Sequence changes in a minibinder against a Bacillales L,D-TPase

The target is an L,D-TPase catalytic domain-containing protein from Bacillales.

Target sequence: MIGRGGMGKEKEGDGKTPEGLFKLGKTFGASAKPPGLKMPYTITDSSDYWIDDPESRDYNRWIRTDGDPSRLWNSFERLKQPLYRYAMVIEYNTHPIVAGKGSAIFLHLWRSASQPTAGCVAISESTMLKLMGRLDSAREPMIFMSNR

Starting minibinder sequence: QYDFFEEFDDGAYGLNEKGGKILRKLMESKQPKHEELFDIIFNSKDLKEIERANYEIKKMIEKDPEYKKLAEKEPNLPFIYVFFKKKQ

All structures and outcomes here are computational predictions of the binding interface, not measurements.

1. The first mutant makes two changes to the starting binder, our baseline: Asp3Val and Tyr81Arg. Loop residue Asp3 touches target Trp110 and hydrogen-bonds to Ser124 and Thr127, while strand residue Tyr81 pairs its backbone with target Phe144. Predicted affinity comes out behind the baseline. Arg81 keeps the pairing, but Val3 loses the hydrogen bonds. Either that loss or the new charge could be responsible.

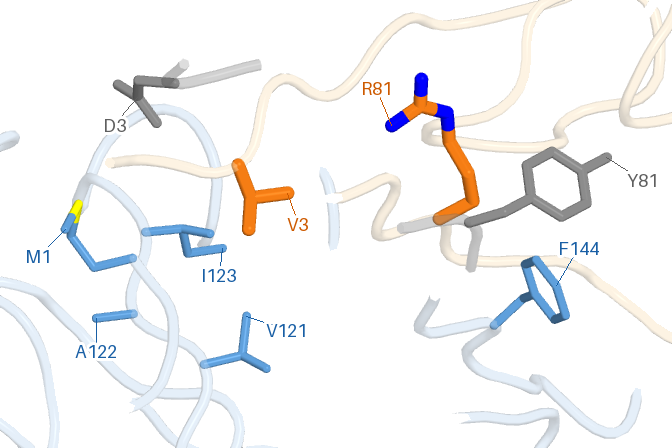
Asp3Val and Tyr81Arg near target Met1, Ile123 and Phe144, with the old binder overlaid on the new pose (old side chains gray, new ones orange, target residues blue). Each close-up shows one of several predicted models, with close polar atoms joined by dashes; some don't hold up in repeat predictions, and the text doesn't count them.

2. Asp3Val is now paired with Phe84Lys, which replaces a strand ring resting against target Leu135, Arg139 and Pro141. In silico, affinity declines relative to the baseline. Val3 makes no lasting contact. Lys84 hydrogen-bonds to the backbone of target Arg134 but leaves Leu135 and brings a positive charge close to Arg139, probably a poor trade.

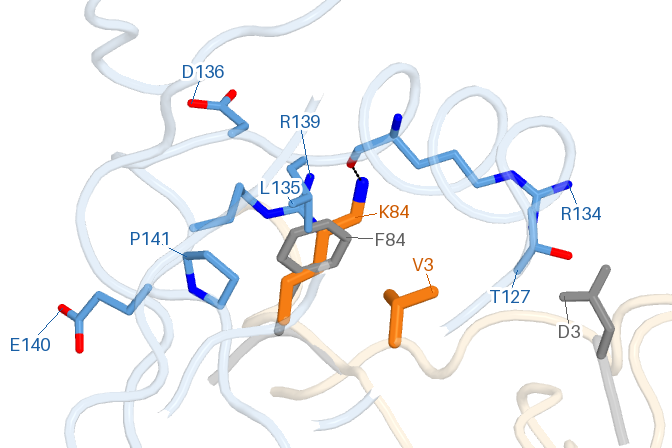
Phe84Lys and Asp3Val, with target Thr127, Arg134, Leu135 and Arg139.

3. This mutant combines Asp46Ile, Tyr81Arg and Val82Ile. Loop residue Asp46 grazes target Pro96, Tyr81 pairs with target Phe144, and Val82 nestles against target Leu24, Leu131 and Ile143. It is predicted to bind far less tightly than the baseline. No reliable bound arrangement emerges, so contacts cannot show which change matters.

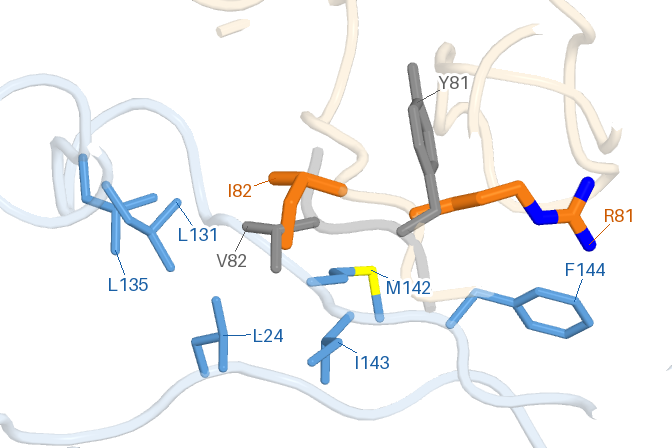
Val82Ile and Tyr81Arg, with target Leu24, Leu131, Ile143 and Phe144.

4. Glu17Phe alters a first-helix residue with no stable target contact. Lys86Pro replaces a loop residue that bonds to the backbone of target Arg139 and forms a salt bridge with Glu140. Modelled affinity comes out behind the baseline. Neither new residue engages the target. Proline lacks both a charge and a backbone NH, which plausibly explains the loss.

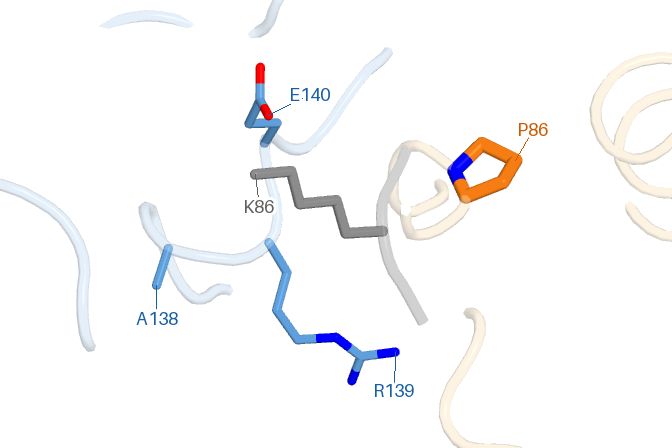
Lys86Pro beside target Ala138, Arg139 and Glu140.

5. Next come Asp46Ile, Glu62Ala and Phe83Asn. Asp46 and third-helix Glu62 only brush target Pro96 and Arg148, respectively, while strand residue Phe83 lies against target Leu21 and Met142. In silico, affinity falls far below the baseline, and the binder cannot be placed with confidence. Losing the ring is a reasonable suspect, though it is not tested alone.

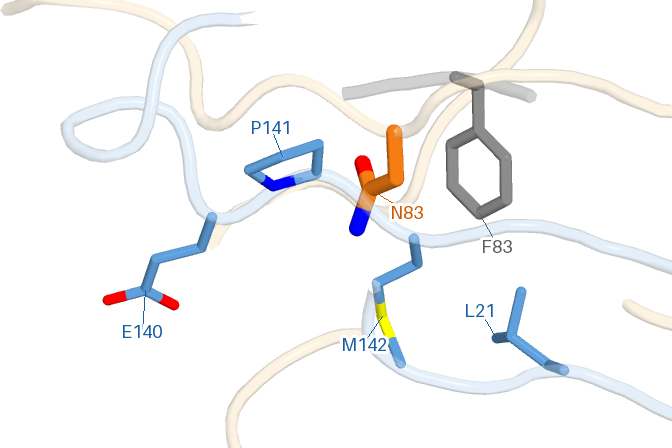
Phe83Asn, with target Leu21 and Met142.

6. Ser44Asn changes a loop residue that skims target His95, and Ile57Lys a third-helix residue that skims target Phe144. The mutant is expected to bind far less tightly than the baseline. There is no dependable pose to explain this, although a charge replacing isoleucine might disturb the binder's own core.

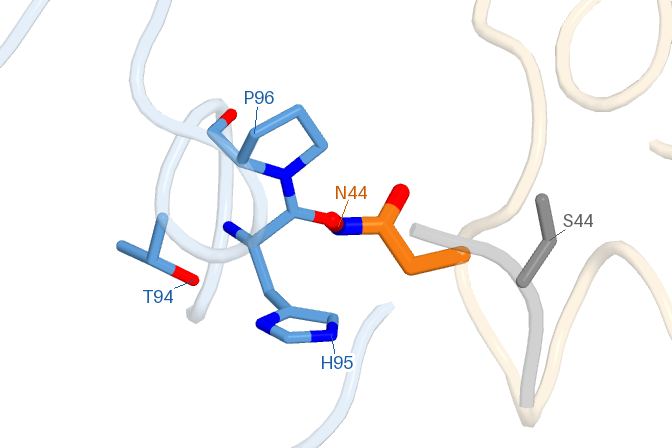
Ser44Asn near target Thr94, His95 and Pro96.

7. Phe84Lys and Lys86Pro together replace the ring against target Leu135 and Pro141 and the lysine that holds target Arg139 and Glu140. Predicted affinity trails the baseline. Lys84 again sits near the like charge of target Arg139, and backbone bonds from binder positions 85 and 86 are lost. Both effects probably loosen this end of the strand.

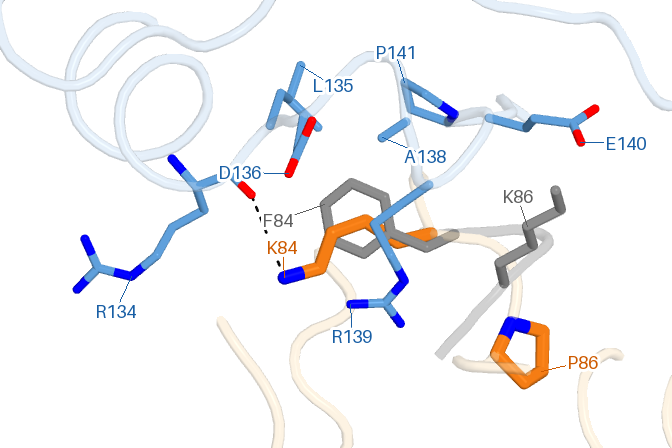
Phe84Lys and Lys86Pro, with target Arg134, Leu135, Arg139 and Glu140.

8. Asp3His and Asp10Leu replace two loop acids, the first bonded to target Ser124 and Thr127, the second just reaching target Arg139. Computed affinity declines relative to the baseline. His3 only grazes that arginine, Leu10 has no steady partner, and binder Phe5 and Glu7 lose contacts too. The cost may come from this wider loosening of the loop.

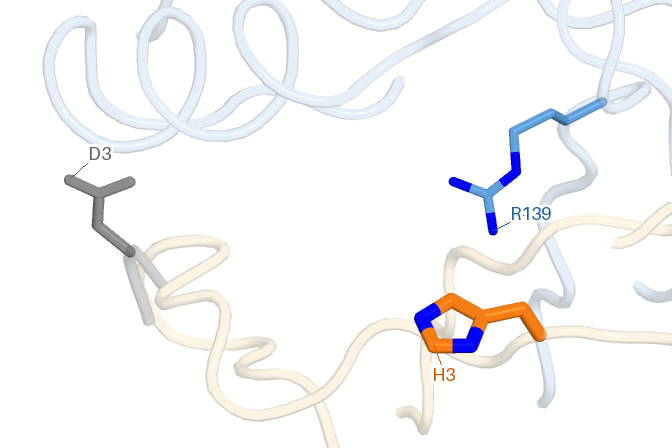
Asp3His near target Arg139, with the old binder overlaid on the new pose.

9. Lys58Val replaces a third-helix lysine salt-bridged to target Glu19, and Tyr81Ile changes the strand residue paired with target Phe144. The mutant is predicted to bind more tightly and becomes the baseline. The binder shifts, and both new side chains settle against target Phe144, with Val58 also reaching target Arg148. Nonpolar packing around the ring appears to outweigh the lost salt bridge, though neither change can be credited alone.

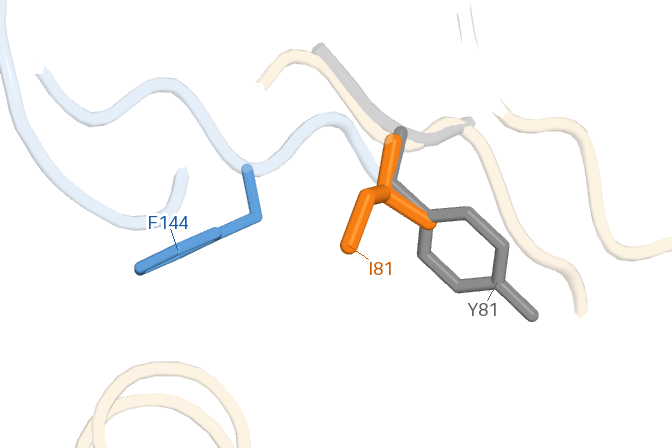
Tyr81Ile beside target Phe144.

10. Tyr2Phe alters a loop residue that brushes target Trp110, while Val58Lys and Ile81Val alter those two neighbours of target Phe144. Predicted affinity comes out behind the baseline. The pose shifts, Phe2 has no lasting contact, and Val81 still meets the ring, but Lys58 leaves it for target Glu19. This again suggests that the salt bridge is worth less than fuller packing.

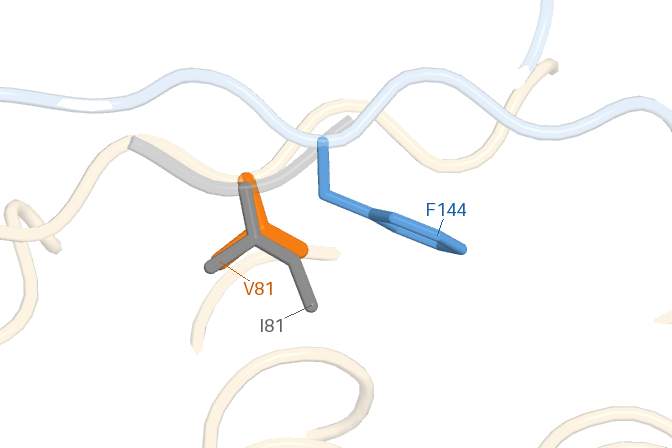
Ile81Val beside target Phe144.

11. Asp3Leu replaces the residue bonded to target Ser124 and Thr127, and Tyr55Arg a third-helix ring lying on target Phe144. In silico, affinity is on par with the baseline, which stays. Leu3 disengages, while Arg55 keeps the ring contact and adds a salt bridge to target Glu19. The effects may cancel, or both may be small.

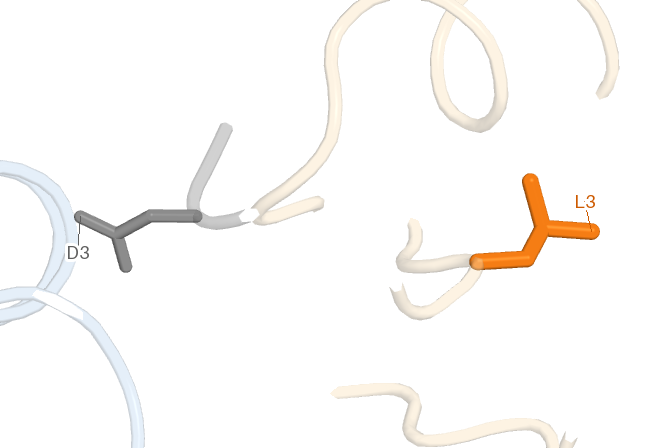
Asp3Leu, with the old binder overlaid on the new pose and no target residue near enough to draw.

12. Asp3Gln and Glu7Gln neutralize the loop acids that engage target Ser124 and Thr127, and target Arg134, respectively. The mutant is expected to bind about as well as the baseline and is not kept. Gln3 loses its contacts, and Gln7 touches the arginine without a salt bridge. These polar interactions seem dispensable in this baseline.

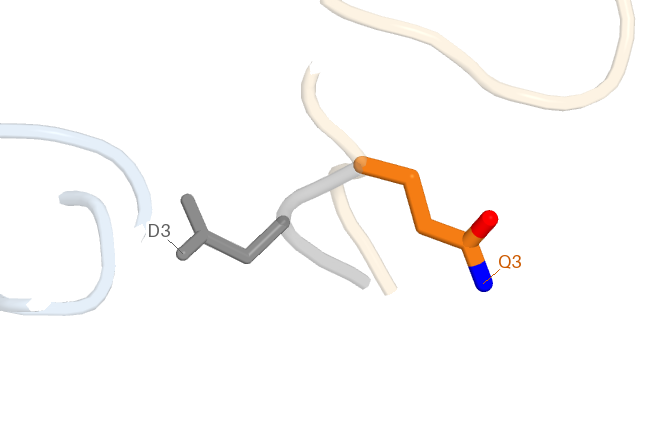
Asp3Gln, with the old binder overlaid on the new pose and no target residue within drawing range.

13. Asp3Glu lengthens the acid bonded to target Ser124 and Thr127, while Tyr55Arg again replaces the ring on target Phe144. Modelled affinity comes out even, and the baseline stands. Glu3 preserves the hydrogen bonds, and Arg55 still touches the ring. Since glutamate and leucine fare alike alongside Arg55, binder position 3 probably contributes little here.

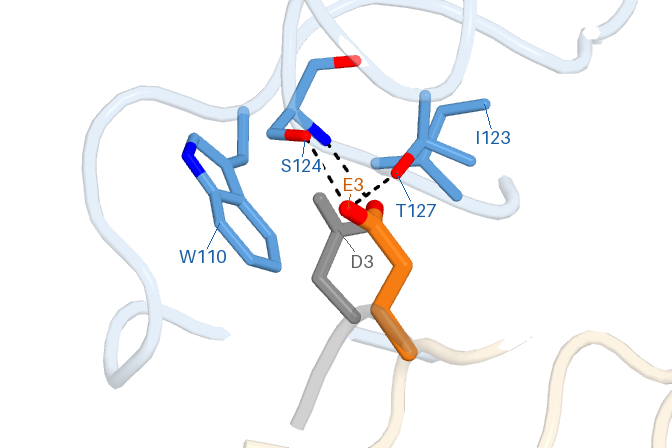
Asp3Glu, with target Trp110, Ile123, Ser124 and Thr127.

14. Ile50Ala trims a third-helix residue resting on target Leu21 and Met142. Lys85Ile replaces a loop residue lying along target Arg139 and Glu140. In silico, affinity drops far below the baseline. The binder shifts and Ala50 no longer holds the target, while Ile85 keeps its backbone pairing. Lost hydrophobic bulk and lost positive charge near target Glu140 may both contribute.

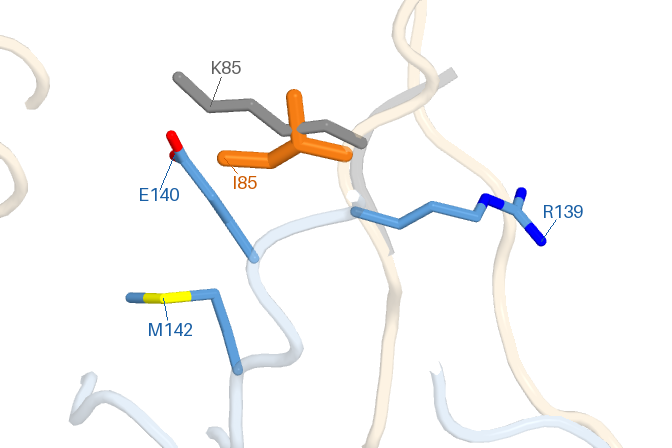
Lys85Ile, with target Arg139, Glu140 and Met142.

15. This mutant carries Asn54Leu, Val82Ile and Lys85Arg. Third-helix Asn54 touches target Phe144, Val82 meets target Leu24 and Ile143, and Lys85 lies along target Arg139 and Glu140. It is predicted to bind more tightly than the baseline, and all three changes are kept. Leu54 adds target Leu21, Ile82 reaches target Leu131, and Arg85 gains target Met142 and a salt bridge to Glu140. Fuller packing and charge pairing are likely reasons, though the binder's N-terminal loop also changes partners.

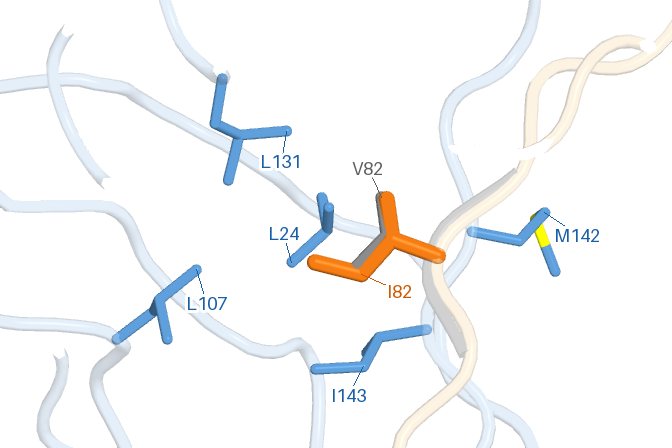
Val82Ile among target Leu24, Leu107, Leu131 and Ile143.

16. Pro78Asp and Lys87Pro change the loops flanking the strand, where Pro78 touches target Ile2 and Met7, and Lys87 touches target Ala138. Predicted affinity comes out ahead, making this the baseline. Asp78 retains only target Met7 and Pro87 merely grazes target Arg139, but binder Arg85 and Lys86 gain backbone bonds to target Glu140 and Arg139. Pro87 may steady its neighbours, although the two changes are not separated.

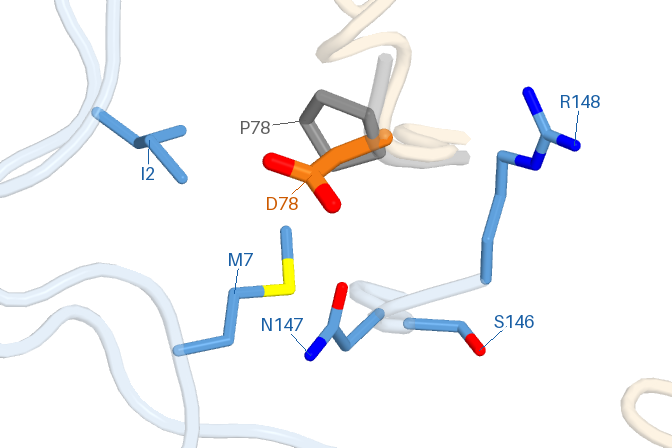
Pro78Asp, with target Ile2, Met7 and Arg148.

17. Leu54Asn, Tyr55Arg and Val58Lys make the third helix more polar. Leu54 contacts target Leu21 and Phe144, Tyr55 contacts target Glu19 and Phe144, and Val58 now only brushes that ring. Computed affinity declines sharply from the baseline. In a shifted pose, Asn54 bonds to the backbone of target Leu21, Lys58 pairs with target Glu19, and Arg55 disengages. The polar links apparently cannot replace this helix's packing on target Phe144.

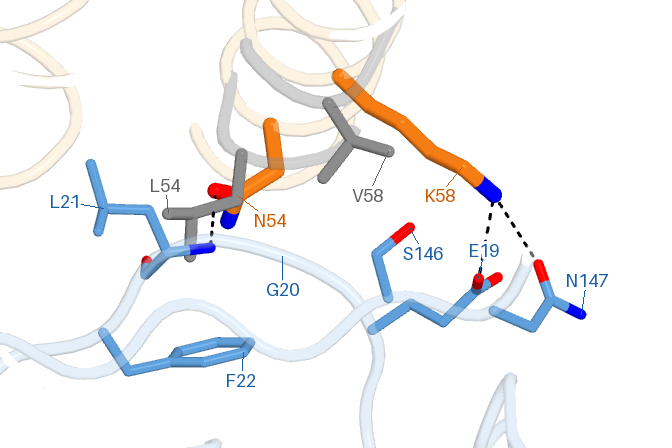
Leu54Asn and Val58Lys near target Glu19, Leu21 and Asn147, with the old binder overlaid on the new pose.

18. Asp78His changes the loop residue on target Met7, and Phe83Met the strand ring on target Leu21 and Met142. The mutant is expected to bind less tightly than the baseline. His78 adds target Ile2, but Met83 loses target Leu21, and backbone bonds from binder Arg85 and Lys86 disappear. A flexible chain may fill this site less well than a ring, though His78 could share responsibility.

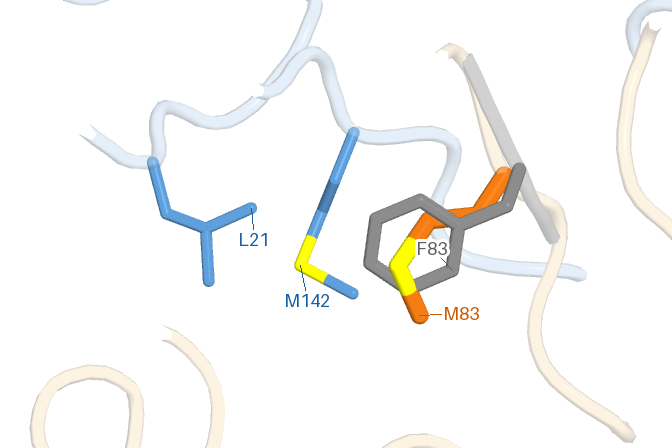
Phe83Met, with target Leu21 and Met142.

19. Glu7Leu replaces a loop residue resting on target Lys130, and Pro87Ile one that grazes target Arg139. Predicted affinity comes out behind the baseline. Ile87 gains packing against target Ala138 and Arg139, but Leu7 disengages, and binder Phe4, Phe5 and Asp9 lose contacts. Those losses, or a more flexible tail, may outweigh the gain.

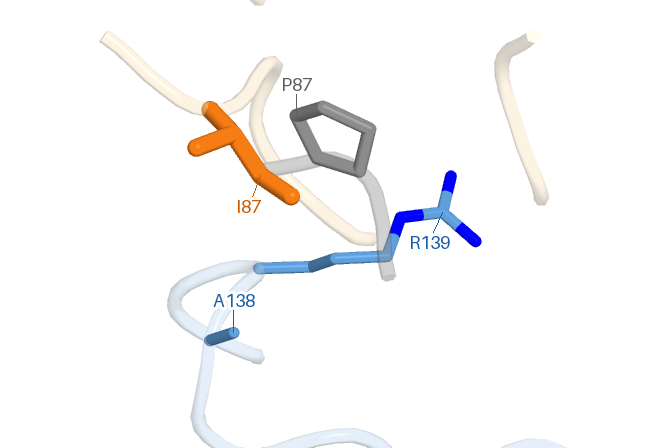
Pro87Ile near target Ala138 and Arg139, with the old binder overlaid on the new pose.

The best design is mutant 16, which carries Asn54Leu, Lys58Val, Pro78Asp, Tyr81Ile, Val82Ile, Lys85Arg and Lys87Pro. Its interface is modelled with confidence, and its predicted affinity is far better than that of the starting binder.

Final sequence: QYDFFEEFDDGAYGLNEKGGKILRKLMESKQPKHEELFDIIFNSKDLKEIERALYEIVKMIEKDPEYKKLAEKEPNLDFIIIFFRKPQ

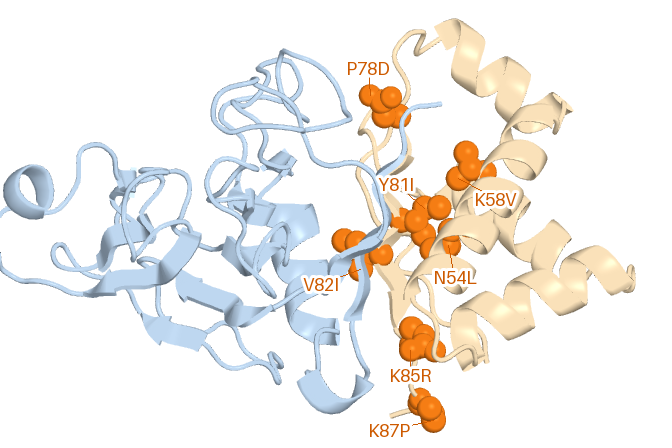
The final complex, with the target pale blue, the binder pale orange and side chains that differ from the start as orange spheres.

The predictions favor a binder whose strand, residues 79 to 84, pairs with the target strand from Met142 to Ser146 and carries hydrophobic side chains. Isoleucine suits binder position 81, against target Phe144, and position 82, among target Leu24, Leu131 and Ile143. Phenylalanine suits binder positions 83 and 84. On the third helix, the preferred set is Ile50, Leu54, Tyr55 and Val58, which together cover target Leu21 and Phe144. Around the strand, the favored design has Asp78, Arg85 to pair with target Glu140, Lys86 with its backbone free to bond, and Pro87. Because the changes come in groups, these individual preferences are inferences.

The predictions argue against a lysine at binder position 84 beside target Arg139, proline at 86, arginine at 81, smaller side chains at 50 or 83, and trading the third helix's nonpolar residues for polar ones. Binder position 3 tolerates several side chains once Val58 and Ile81 are present, but mutants that loosen much of the surrounding loop fare worse. An added salt bridge is not favored when it costs packing around target Phe144.